Client: The site mixes demands. Helix residues R15, E18 and E21 carry charge, A33, A34 and A35 offer only small nonpolar surfaces, and the T37-V38-S39 loop exposes backbone that wants hydrogen-bonding partners. A binder has to satisfy all three. The target is an HTH luxR-type domain-containing protein from Actinomycetes, and the binder is an antibody Fv.
Target sequence: MRPRHHDPLARLTPREREVLESMAQGLTNQAIAAALTVSERAVEKHIGNIFTKLDLPPSDTHHRRVSAVLRLKG
Starting heavy chain, then light chain: VH: EVQLLESGGGLVQPGGSLRLSCAASGFTFSSSSMSWVRQAPGKGLEWVSAISYDSGSAYYADSVKGRFTISRDNSKNTLYLQMNSLRAEDTAVYYCAKIRTVKPAFDFWGQGTLVTVSS VL: DIQMTQSPSSLSASVGDRVTITCRASQSVGKVLNWYQQKPGKAPKLLIYAASRLQSGVPSRFSGSGSGTDFTLTISSLQPEDFATYYCQQGLDRSKTFGQGTKVEIK

Predicted complex (target, then binder):
């Protein structure tokens, strides 16, 4: 895989990438916050930024959290 | 270079209080979550408390919850531990530790300050 | 709390020996497992984070492996400066629990 043009995972900061990886492990926001030693509000902010960078707008048909994890797994 | 310097330890009677400080330099303090870890004489390491970089969350070991309060002042690059209702089992060297932002671990430690709780 | 149990509690070894220390978690911690070295009278020093990642400045004779509940720290050829106590620590949940330590002594 070439981390080149239109690779949305390349837009993520290291912290955002770690949050996405934690989501993929099935951790709750509370568990992510505890593992990273941050607030849940900070986790929610990172998740929102992940959705924006992955072009995952609010959807009536798809769960954004699941869509983001599927993007990581390919 | 990262430097952490603890102070405020000393001898205190059971039921007493102490406030520990940790002066930080050599990194962006306001971007790093911080922790206190203690070690009783001749014993292993015990995590005590941690605080997020923005003070948005504080976490405590069950053994100290309700008695200890972690706080920070990002304008002074200083971490604090307020210890109330001290017990003999709180006797330990208290270390200040920095937390890695990615893949968290205690990557830098101070040299510790001794707290002795004794009649 | 997630409990961390190290084996052995102590060991004696000679310079040049291969040393293996194990750490077992009471429940899965994924790869959120760190290793520290502590010499007498000194603060602990981070060796390995994320189960297998070598901290900057740590000699390559140190390595970590494992995932889930079973983890290993290996020193491939023990040096005089490696006689110390070693601790594992899980960072997955809020308890941030350390193992009880493994003292590595000169034989």
């Amino acid at each position: 895989m070439r981390p080149r043009h239109h690779d949305p995972l390349a837009r993520l900061t290291p912290r955002e990438r770690e949050v996405l990886e934690s989501m993929a492990q099935g951790l709750t926001n509370q568990a992510i916050a505890a593992a990273l030693t941050v607030s849940e509000r900070a986790v929610e902010k990172h998740i929102g930024n992940i959705f924006t960078k992955l072009d995952l707008p609010p959807s009536d048909t798809h769960h954004r959290r699941v869509s983001a994890v599927l993007r990581l797994k390919g | 270079e990262v430097q952490l310097l603890e102070s405020g330890g000393g001898l205190v009677q059971p039921g007493g209080s102490l406030r520990l400080s940790c002066a930080a330099s050599g990194f962006t303090f306001s971007s790093s979550s911080m922790s206190w870890v203690r070690q009783a004489p001749g014993k292993g390491l015990e995590w005590v408390s941690a605080i997020s970089y923005d003070s948005g969350s504080a976490y405590y070991a069950d053994s100290v919850k309700g008695r200890f309060t972690i706080s920070r002042d990002n304008s002074k690059n200083t971490l604090y531990l307020q210890m109330n209702s001290l017990r003999a089992e709180d006797t330990a060297v208290y270390y200040c530790a920095k937390i890695r932002t990615v893949k968290p671990a205690f990557d830098f430690w101070g040299q510790g300050t001794l707290v002795t709780v004794s009649s | 709390d997630i409990q961390m149990t190290q084996s052995p509690s102590s060991l004696s070894a000679s310079v040049g020996d291969r040393v293996t220390i194990t750490c077992r978690a009471s429940q899965s911690v994924g790869k959120v497992l760190n290793w520290y070295q502590q010499k007498p009278g000194k603060a602990p020093k981070l060796l390995i984070y994320a189960a297998s990642r070598l901290q900057s400045g740590v000699p390559s004779r140190f390595s970590g492996s494992g995932s889930g509940t079973d983890f290993t720290l290996t020193i491939s050829s023990l040096q005089p400066e490696d006689f110390a106590t070693y601790y594992c620590q899980q960072g997955l949940d809020r308890s941030k629990t350390f193992g009880q330590g493994t003292k590595v002594e000169i034989k």
I number each chain sequentially, with H: and L: for the antibody and no prefix for the target.

Consultant: One caution: the structures are computed models, and whether a substitution helps, harms or leaves binding alone is also a computed judgement, not a measurement.

Client: Start in CDR-H2. What do H:I51Q and H:Y53G together do to the strength of the complex?

Consultant: In the template, H:I51 just grazes T37, while H:Y53 packs against V38. The mutant is predicted to weaken the complex, so the template stays. Neither new residue keeps a steady contact. H:D54 gains a hydrogen bond to S39, but H:Y59 loses its packing on A34 and T37. Glycine has no side chain to cover V38, which may be part of the cost.

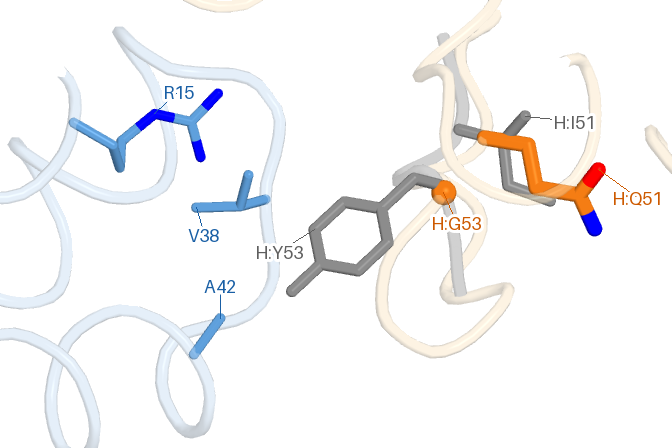
H:Y53G and H:I51Q near target residues R15, V38 and A42, with the old side chains gray, the new ones orange and the target's residues blue. These views use one predicted model apiece and draw its polar contacts as dashes; the discussion ignores those that don't recur across predictions.

Client: Now CDR-H3. Does H:T101V with H:K103H strengthen or weaken the complex with the target?

Consultant: H:T101 makes a hydrogen bond to R15 through its own backbone. H:K103 does the same to E18, and its side chain forms a salt bridge with E21. The prediction is neither, and the template is kept. H:V101 lies lightly against R15 and E18, and H:H103 keeps the backbone bond but not the salt bridge. The contacts don't show why that loss costs nothing.

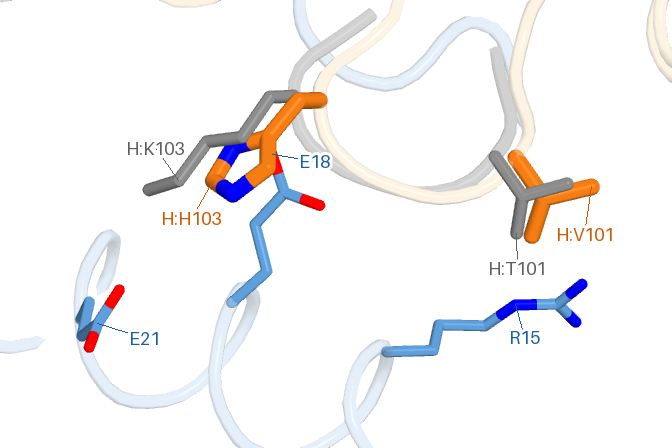
H:K103H and H:T101V near target residues R15, E18 and E21.

Client: Could you give me your verdict on H:T101Y, joined by L:G91L and L:L92F in CDR-L3: a help, a hindrance, or neither?

Consultant: H:T101 has only that backbone bond to R15. L:G91 brushes A35, and L:L92 lightly touches L27, A31 and A35. The mutant is a predicted help, and it becomes the template. H:Y101 now packs on R15, E18, V19, L36 and V38 and hydrogen-bonds to H46. L:F92 packs on L27, while L:L91 still only brushes A35. A large aromatic side chain with a polar hydroxyl plausibly suits this mixed surface, though the three substitutions are not separated.

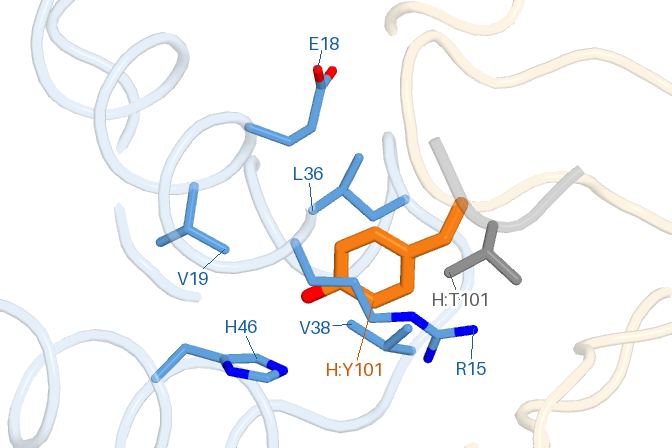
H:T101Y near target residues R15, E18, V19, L36, V38 and H46.

Client: What are H:S52R, H:Y59K and H:K103P likely to do to binding?

Consultant: H:S52 packs on V38. H:Y59 hydrogen-bonds to the backbone of A33 and V38 and packs on A34 and T37. H:K103 pairs its charge with E18 and E21. Together the changes likely diminish predicted binding severely, and the template stands. The mutant's pose is too uncertain to read new contacts from. A bulky, charged arginine may suit nonpolar V38 poorly, but any of the three could be responsible.

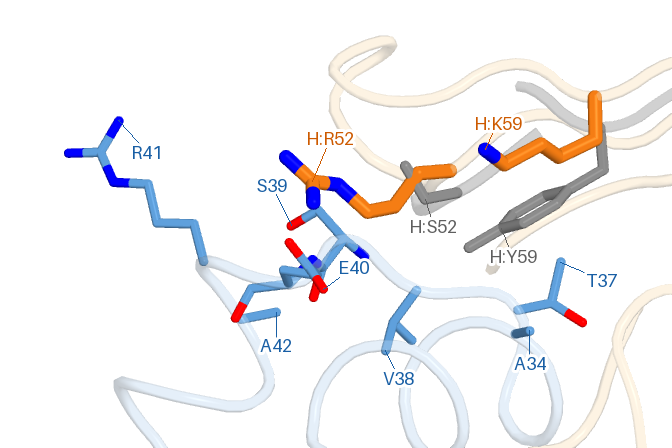
H:S52R and H:Y59K, laid onto the template's pose, near target residues A34, T37, V38, S39, E40, R41 and A42.

Client: Is the interaction with the target likely to be reinforced by H:I51A plus H:Y59G?

Consultant: H:I51 hardly meets T37, whereas H:Y59 has the hydrogen bonds and packing just described. The prediction is that binding is left as it is, so the template doesn't change. Neither H:A51 nor H:G59 holds a steady contact. That suggests the model gives H:Y59's many contacts little weight, and the contacts themselves don't say why.

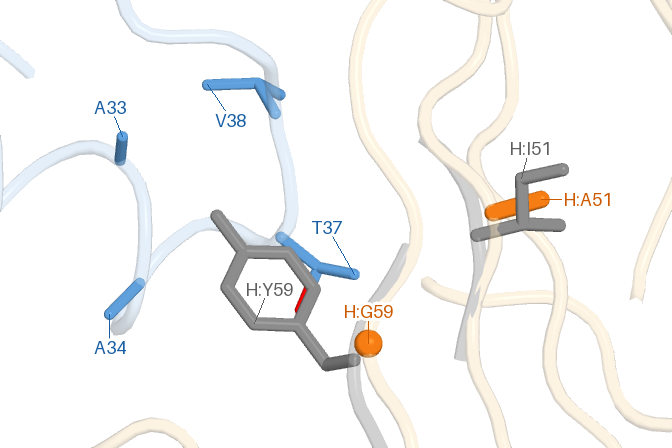
H:Y59G and H:I51A near target residues A33, A34, T37 and V38.

Client: What does H:Y53W, with L:K96L, do to the strength of the complex?

Consultant: H:Y53 packs on V38. L:K96 hydrogen-bonds to the backbone of A34 and to T37, and also packs on T37. The mutant is predicted to weaken the complex greatly, so it is set aside. The model can't settle on a pose. Leucine cannot replace lysine's hydrogen bonds, which may matter, but the tryptophan is equally open to suspicion.

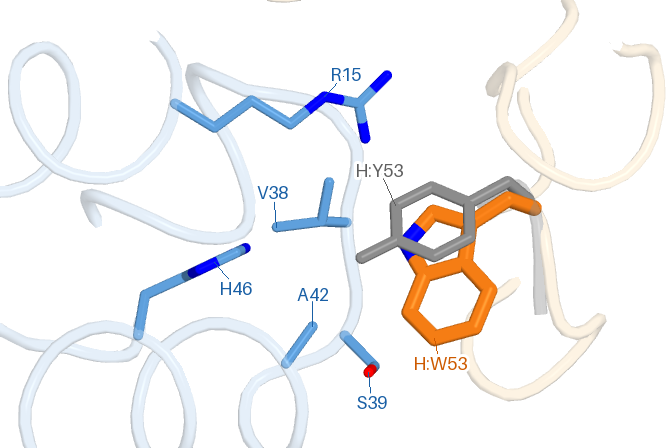
H:Y53W, laid onto the template's pose, near target residues R15, V38, S39, A42 and H46.

Client: Does H:S52N, paired with L:D93E, strengthen or weaken the complex?

Consultant: H:S52 packs on V38, and L:D93 only grazes A34. The pair is predicted to strengthen it, and this mutant is the new template. Both new residues keep the old contacts. Around them, H:Y53 gains a hydrogen bond to R15 and H:D54 one to the backbone of S39, while H:Y59 loses some contact with A33 and A34. The new polar contacts may explain the gain, but which substitution brings them is unresolved.

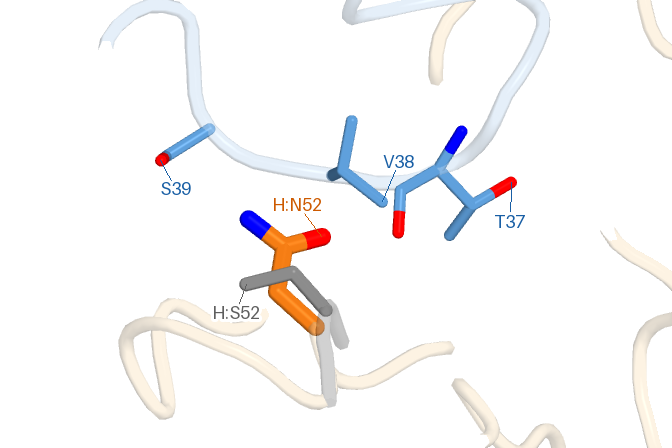
H:S52N near target residues T37, V38 and S39.

Client: Your verdict on H:I99F, H:Y101R and H:V102L, all in CDR-H3: a help, a hindrance, or neither?

Consultant: H:I99 packs on T37, and H:V102 on P14 and R15. H:Y101 packs on R15, E18, L36, V38 and H46, with a hydrogen bond to H46. This is a large predicted hindrance, and the template holds. No trustworthy placement emerges for the new residues. Arginine at 101 would put a positive charge near R15, a plausible penalty, though three changes are tangled together.

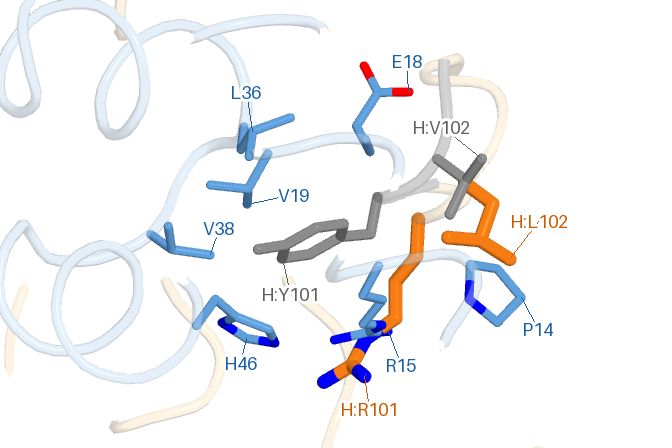
H:Y101R and H:V102L, laid onto the template's pose, near target residues P14, R15, E18, V19, L36, V38 and H46.

Client: What are H:S31V, H:Y53L and L:R94G likely to do to binding?

Consultant: H:S31, in CDR-H1, makes a backbone hydrogen bond to R15. H:Y53 hydrogen-bonds to R15 and packs on V38. L:R94 hydrogen-bonds to the backbone of A33 and V38 and packs on A33 and A34. The trio likely diminishes predicted binding by a wide margin, and the template remains. The modelled interface is unreliable. Leucine and glycine both lack side chains that can hydrogen-bond, a possible reason, with no single culprit shown.

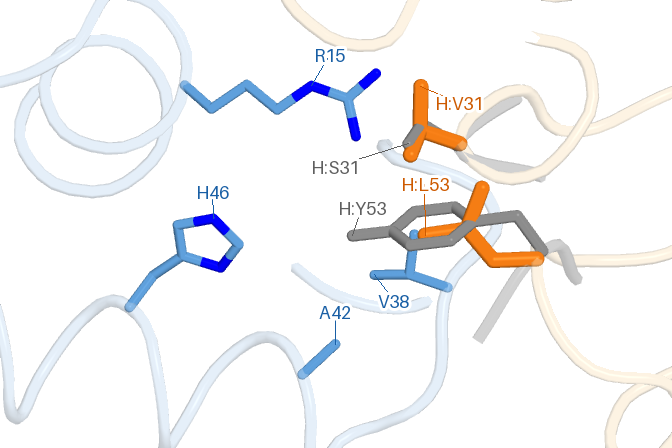
H:Y53L and H:S31V, laid onto the template's pose, near target residues R15, V38, A42 and H46.

Client: Is the interaction likely to be reinforced by H:Y53W, H:Y101L and L:K96S?

Consultant: H:Y53 touches R15 and V38, H:Y101 spans R15 to H46, and L:K96 bonds to A34's backbone and T37. No, the prediction is that binding is badly undermined, so nothing is carried forward. The new side chains can't be placed with confidence. Leucine at 101 has neither an aromatic ring nor a group to hydrogen-bond with H46, which may contribute alongside the other two changes.

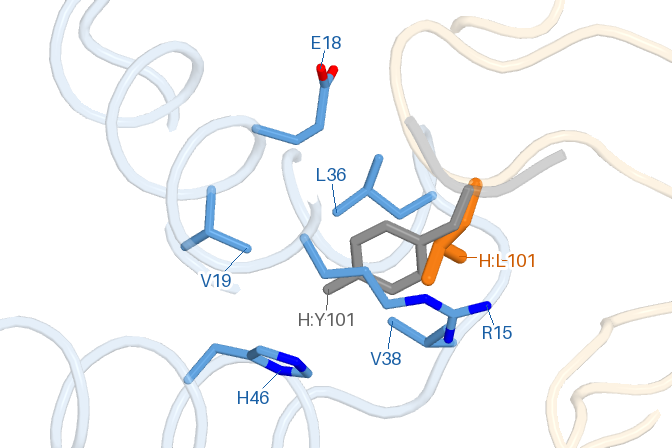
H:Y101L, laid onto the template's pose, near target residues R15, E18, V19, L36, V38 and H46.

Client: What does H:D54S, together with L:F92L, do to the strength of the complex?

Consultant: H:D54 packs on V38, S39 and A42 and hydrogen-bonds to S39, both side chain and backbone. L:F92 packs on L27. The prediction is a great weakening, and the template is retained. Again the pose is doubtful. Since L:L92 is what the starting design carries, H:S54, smaller and without the negative charge, is the likelier cause, but that is not isolated.

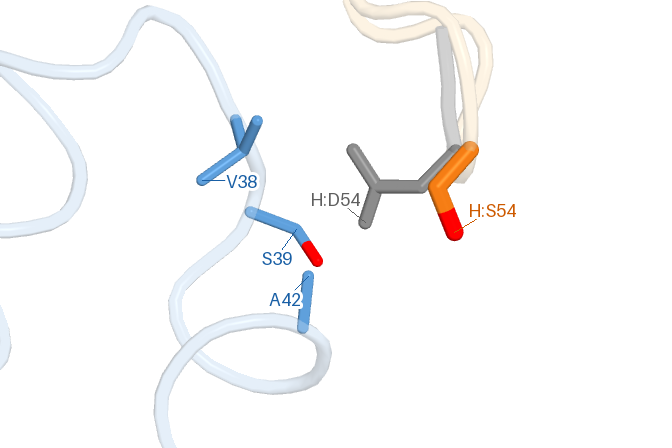
H:D54S, laid onto the template's pose, near target residues V38, S39 and A42.

Client: Does H:Y101K with L:F92I strengthen or weaken the complex?

Consultant: H:Y101 has its broad packing and its bond to H46, and L:F92 has L27. The mutant is predicted to weaken the complex greatly, leaving the template in place. H:K101 only skims R15 and E18, and L:I92 forms a backbone-to-backbone hydrogen bond with A35. H:S31 also loses its bond to R15. Lysine's positive charge close to R15 is a plausible problem, though L:F92I may share the blame.

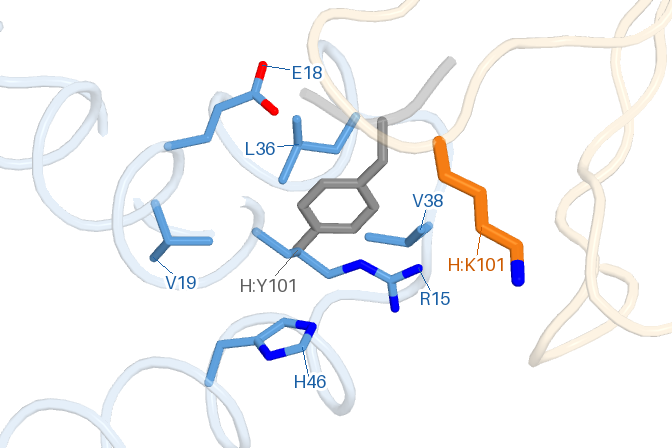
H:Y101K near target residues R15, E18, V19, L36, V38 and H46.

Client: Your verdict on H:Y101F, H:P104A and L:K96P: a help, a hindrance, or neither?

Consultant: H:Y101 and L:K96 have the contacts already described, and H:P104 packs on L36. This is a severe hindrance by prediction, so the template is unchanged. The model offers no dependable contacts. Phenylalanine keeps the ring but drops the hydroxyl, so it cannot hydrogen-bond to H46. That may count, but the other two substitutions cloud the matter.

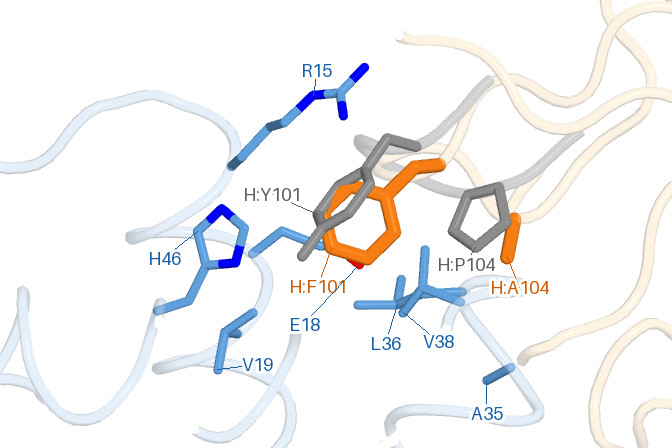
H:Y101F and H:P104A, laid onto the template's pose, near target residues R15, E18, V19, A35, L36, V38 and H46.

Client: What's H:S31R, with L:R94Y, likely to do to binding?

Consultant: H:S31 bonds to R15 through its backbone, and L:R94 bonds to the backbone of A33 and V38 while packing on A33 and A34. Likely nothing, according to the prediction, and the template stays. H:R31 keeps the backbone bond and packs on R15 despite the like charge. L:Y94 keeps the bond to V38's backbone and packs on A33, A34 and T37. Tyrosine, polar and sizeable, seems able to stand in for arginine here.

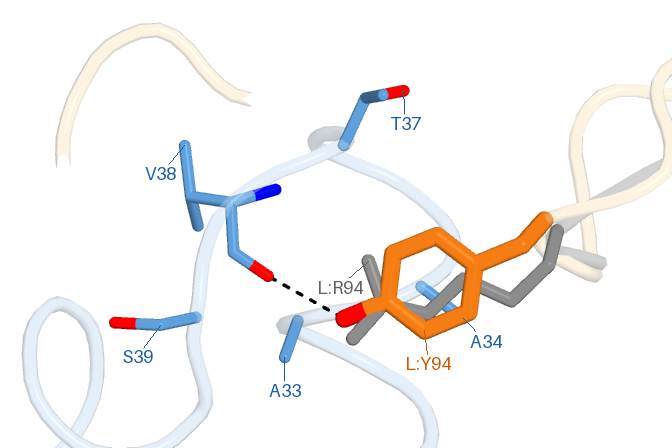
L:R94Y near target residues A33, A34, T37, V38 and S39.

Client: Is the interaction likely to be reinforced by H:N52Y and H:P104Q?

Consultant: H:N52 packs on V38 and H:P104 on L36. No, it is predicted to be strongly undermined, and the template is kept. Yet the new residues touch more: H:Y52 packs on T37, V38 and S39, and H:Q104 packs on A35 and L36 and hydrogen-bonds to L36's backbone and T37. Meanwhile L:R94 loses both its backbone bonds, and H:Y101 its packing on H46. Local gains may come at the expense of neighbours, but the contacts don't fully explain so large a drop.

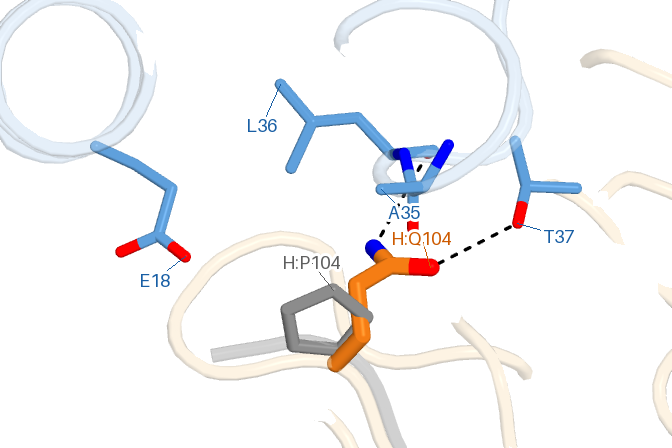
H:P104Q near target residues E18, A35, L36 and T37.

Client: What does H:D54I, alongside H:Y101W, do to the strength of the complex?

Consultant: H:D54 holds S39 by hydrogen bonds, and H:Y101 holds H46 while packing widely. The mutant is predicted to weaken the complex greatly, so the template survives. Its pose can't be trusted in detail. Isoleucine cannot make aspartate's hydrogen bonds, a likely contributor, but tryptophan's share is unknown.

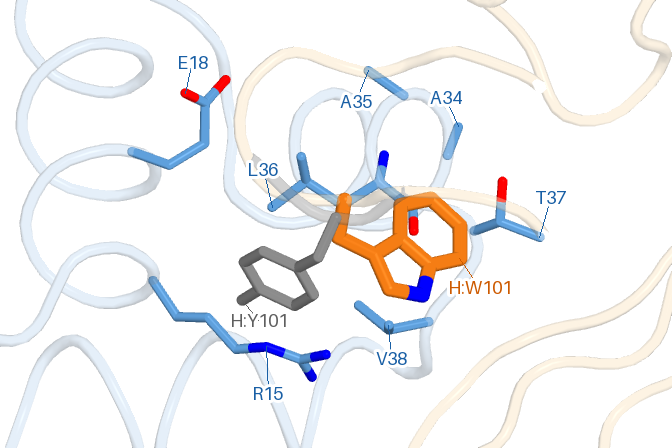
H:Y101W, laid onto the template's pose, near target residues R15, E18, A34, A35, L36, T37 and V38.

Client: Does H:N52S with H:Y101N strengthen or weaken the complex?

Consultant: H:N52 packs on V38, and H:Y101 has its usual wide footprint. The pair is predicted to weaken the complex greatly, and the template stands. H:S52 still packs on V38, but H:N101 keeps only a backbone bond to R15. H:Y53 loses its bond to R15, and H:D54 its backbone bond to S39. Asparagine is polar but has no aromatic ring to cover the surface, which probably matters, though the pair is not separated.

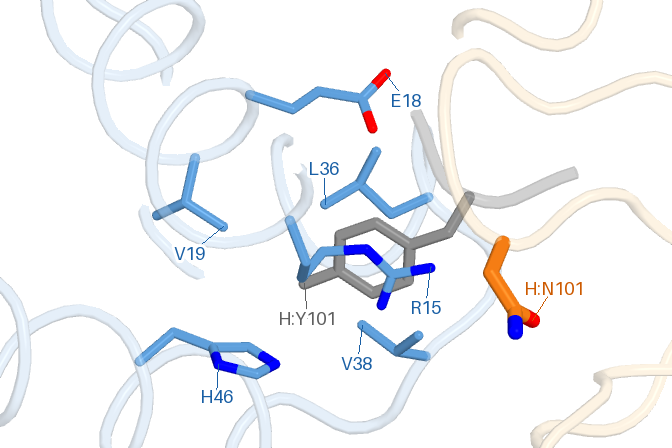
H:Y101N near target residues R15, E18, V19, L36, V38 and H46.

Client: Which design is best overall, then?

Consultant: The H:S52N, L:D93E mutant, which also carries H:T101Y, L:G91L and L:L92F. It is predicted to bind far better than the start, with a confidently modelled interface.
Final heavy chain, then light chain: VH: EVQLLESGGGLVQPGGSLRLSCAASGFTFSSSSMSWVRQAPGKGLEWVSAINYDSGSAYYADSVKGRFTISRDNSKNTLYLQMNSLRAEDTAVYYCAKIRYVKPAFDFWGQGTLVTVSS VL: DIQMTQSPSSLSASVGDRVTITCRASQSVGKVLNWYQQKPGKAPKLLIYAASRLQSGVPSRFSGSGSGTDFTLTISSLQPEDFATYYCQQLFERSKTFGQGTKVEIK

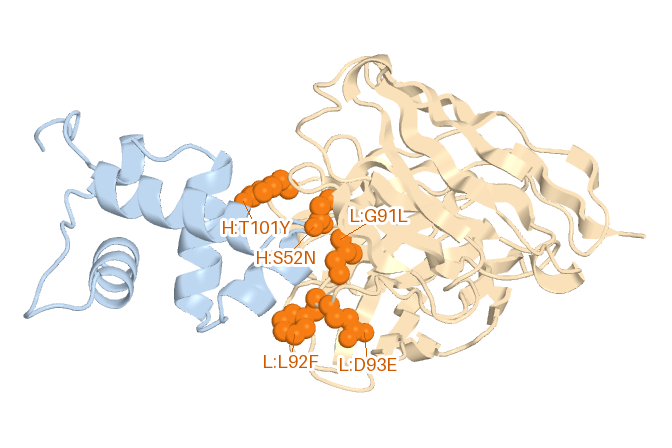
The whole final complex, target pale blue and binder pale orange, with the side chains that differ from the start as orange spheres.

Client: So what does this target want from a binder?

Consultant: The predictions favor tyrosine at H:101, aromatic and able to hydrogen-bond, lying across R15, E18, L36, V38 and H46. Arginine, lysine, leucine, phenylalanine, tryptophan and asparagine all accompany large predicted losses there, though never alone. At H:54 they favor aspartate, bonding to S39, over serine or isoleucine, with the same doubt. At H:53, tyrosine serves V38 and R15, and glycine, leucine and tryptophan all appear in weaker mutants. At H:52, a small polar residue suits V38, asparagine or serine rather than arginine or tyrosine. At L:96, lysine reaches A34's backbone and T37, and leucine, serine and proline all sit in much weaker mutants.

Other positions look more tolerant. L:94 accepts arginine or tyrosine, but glycine there is suspect. H:31 appears to accept arginine, H:103 histidine, and H:59 even glycine. H:S33, which hydrogen-bonds to T37's backbone, is never varied, so keeping it is simply prudent. Above all, avoid adding positive charge beside R15 at H:101, and don't judge a substitution by its contact list alone: H:N52Y with H:P104Q adds contacts and is still predicted to bind far worse.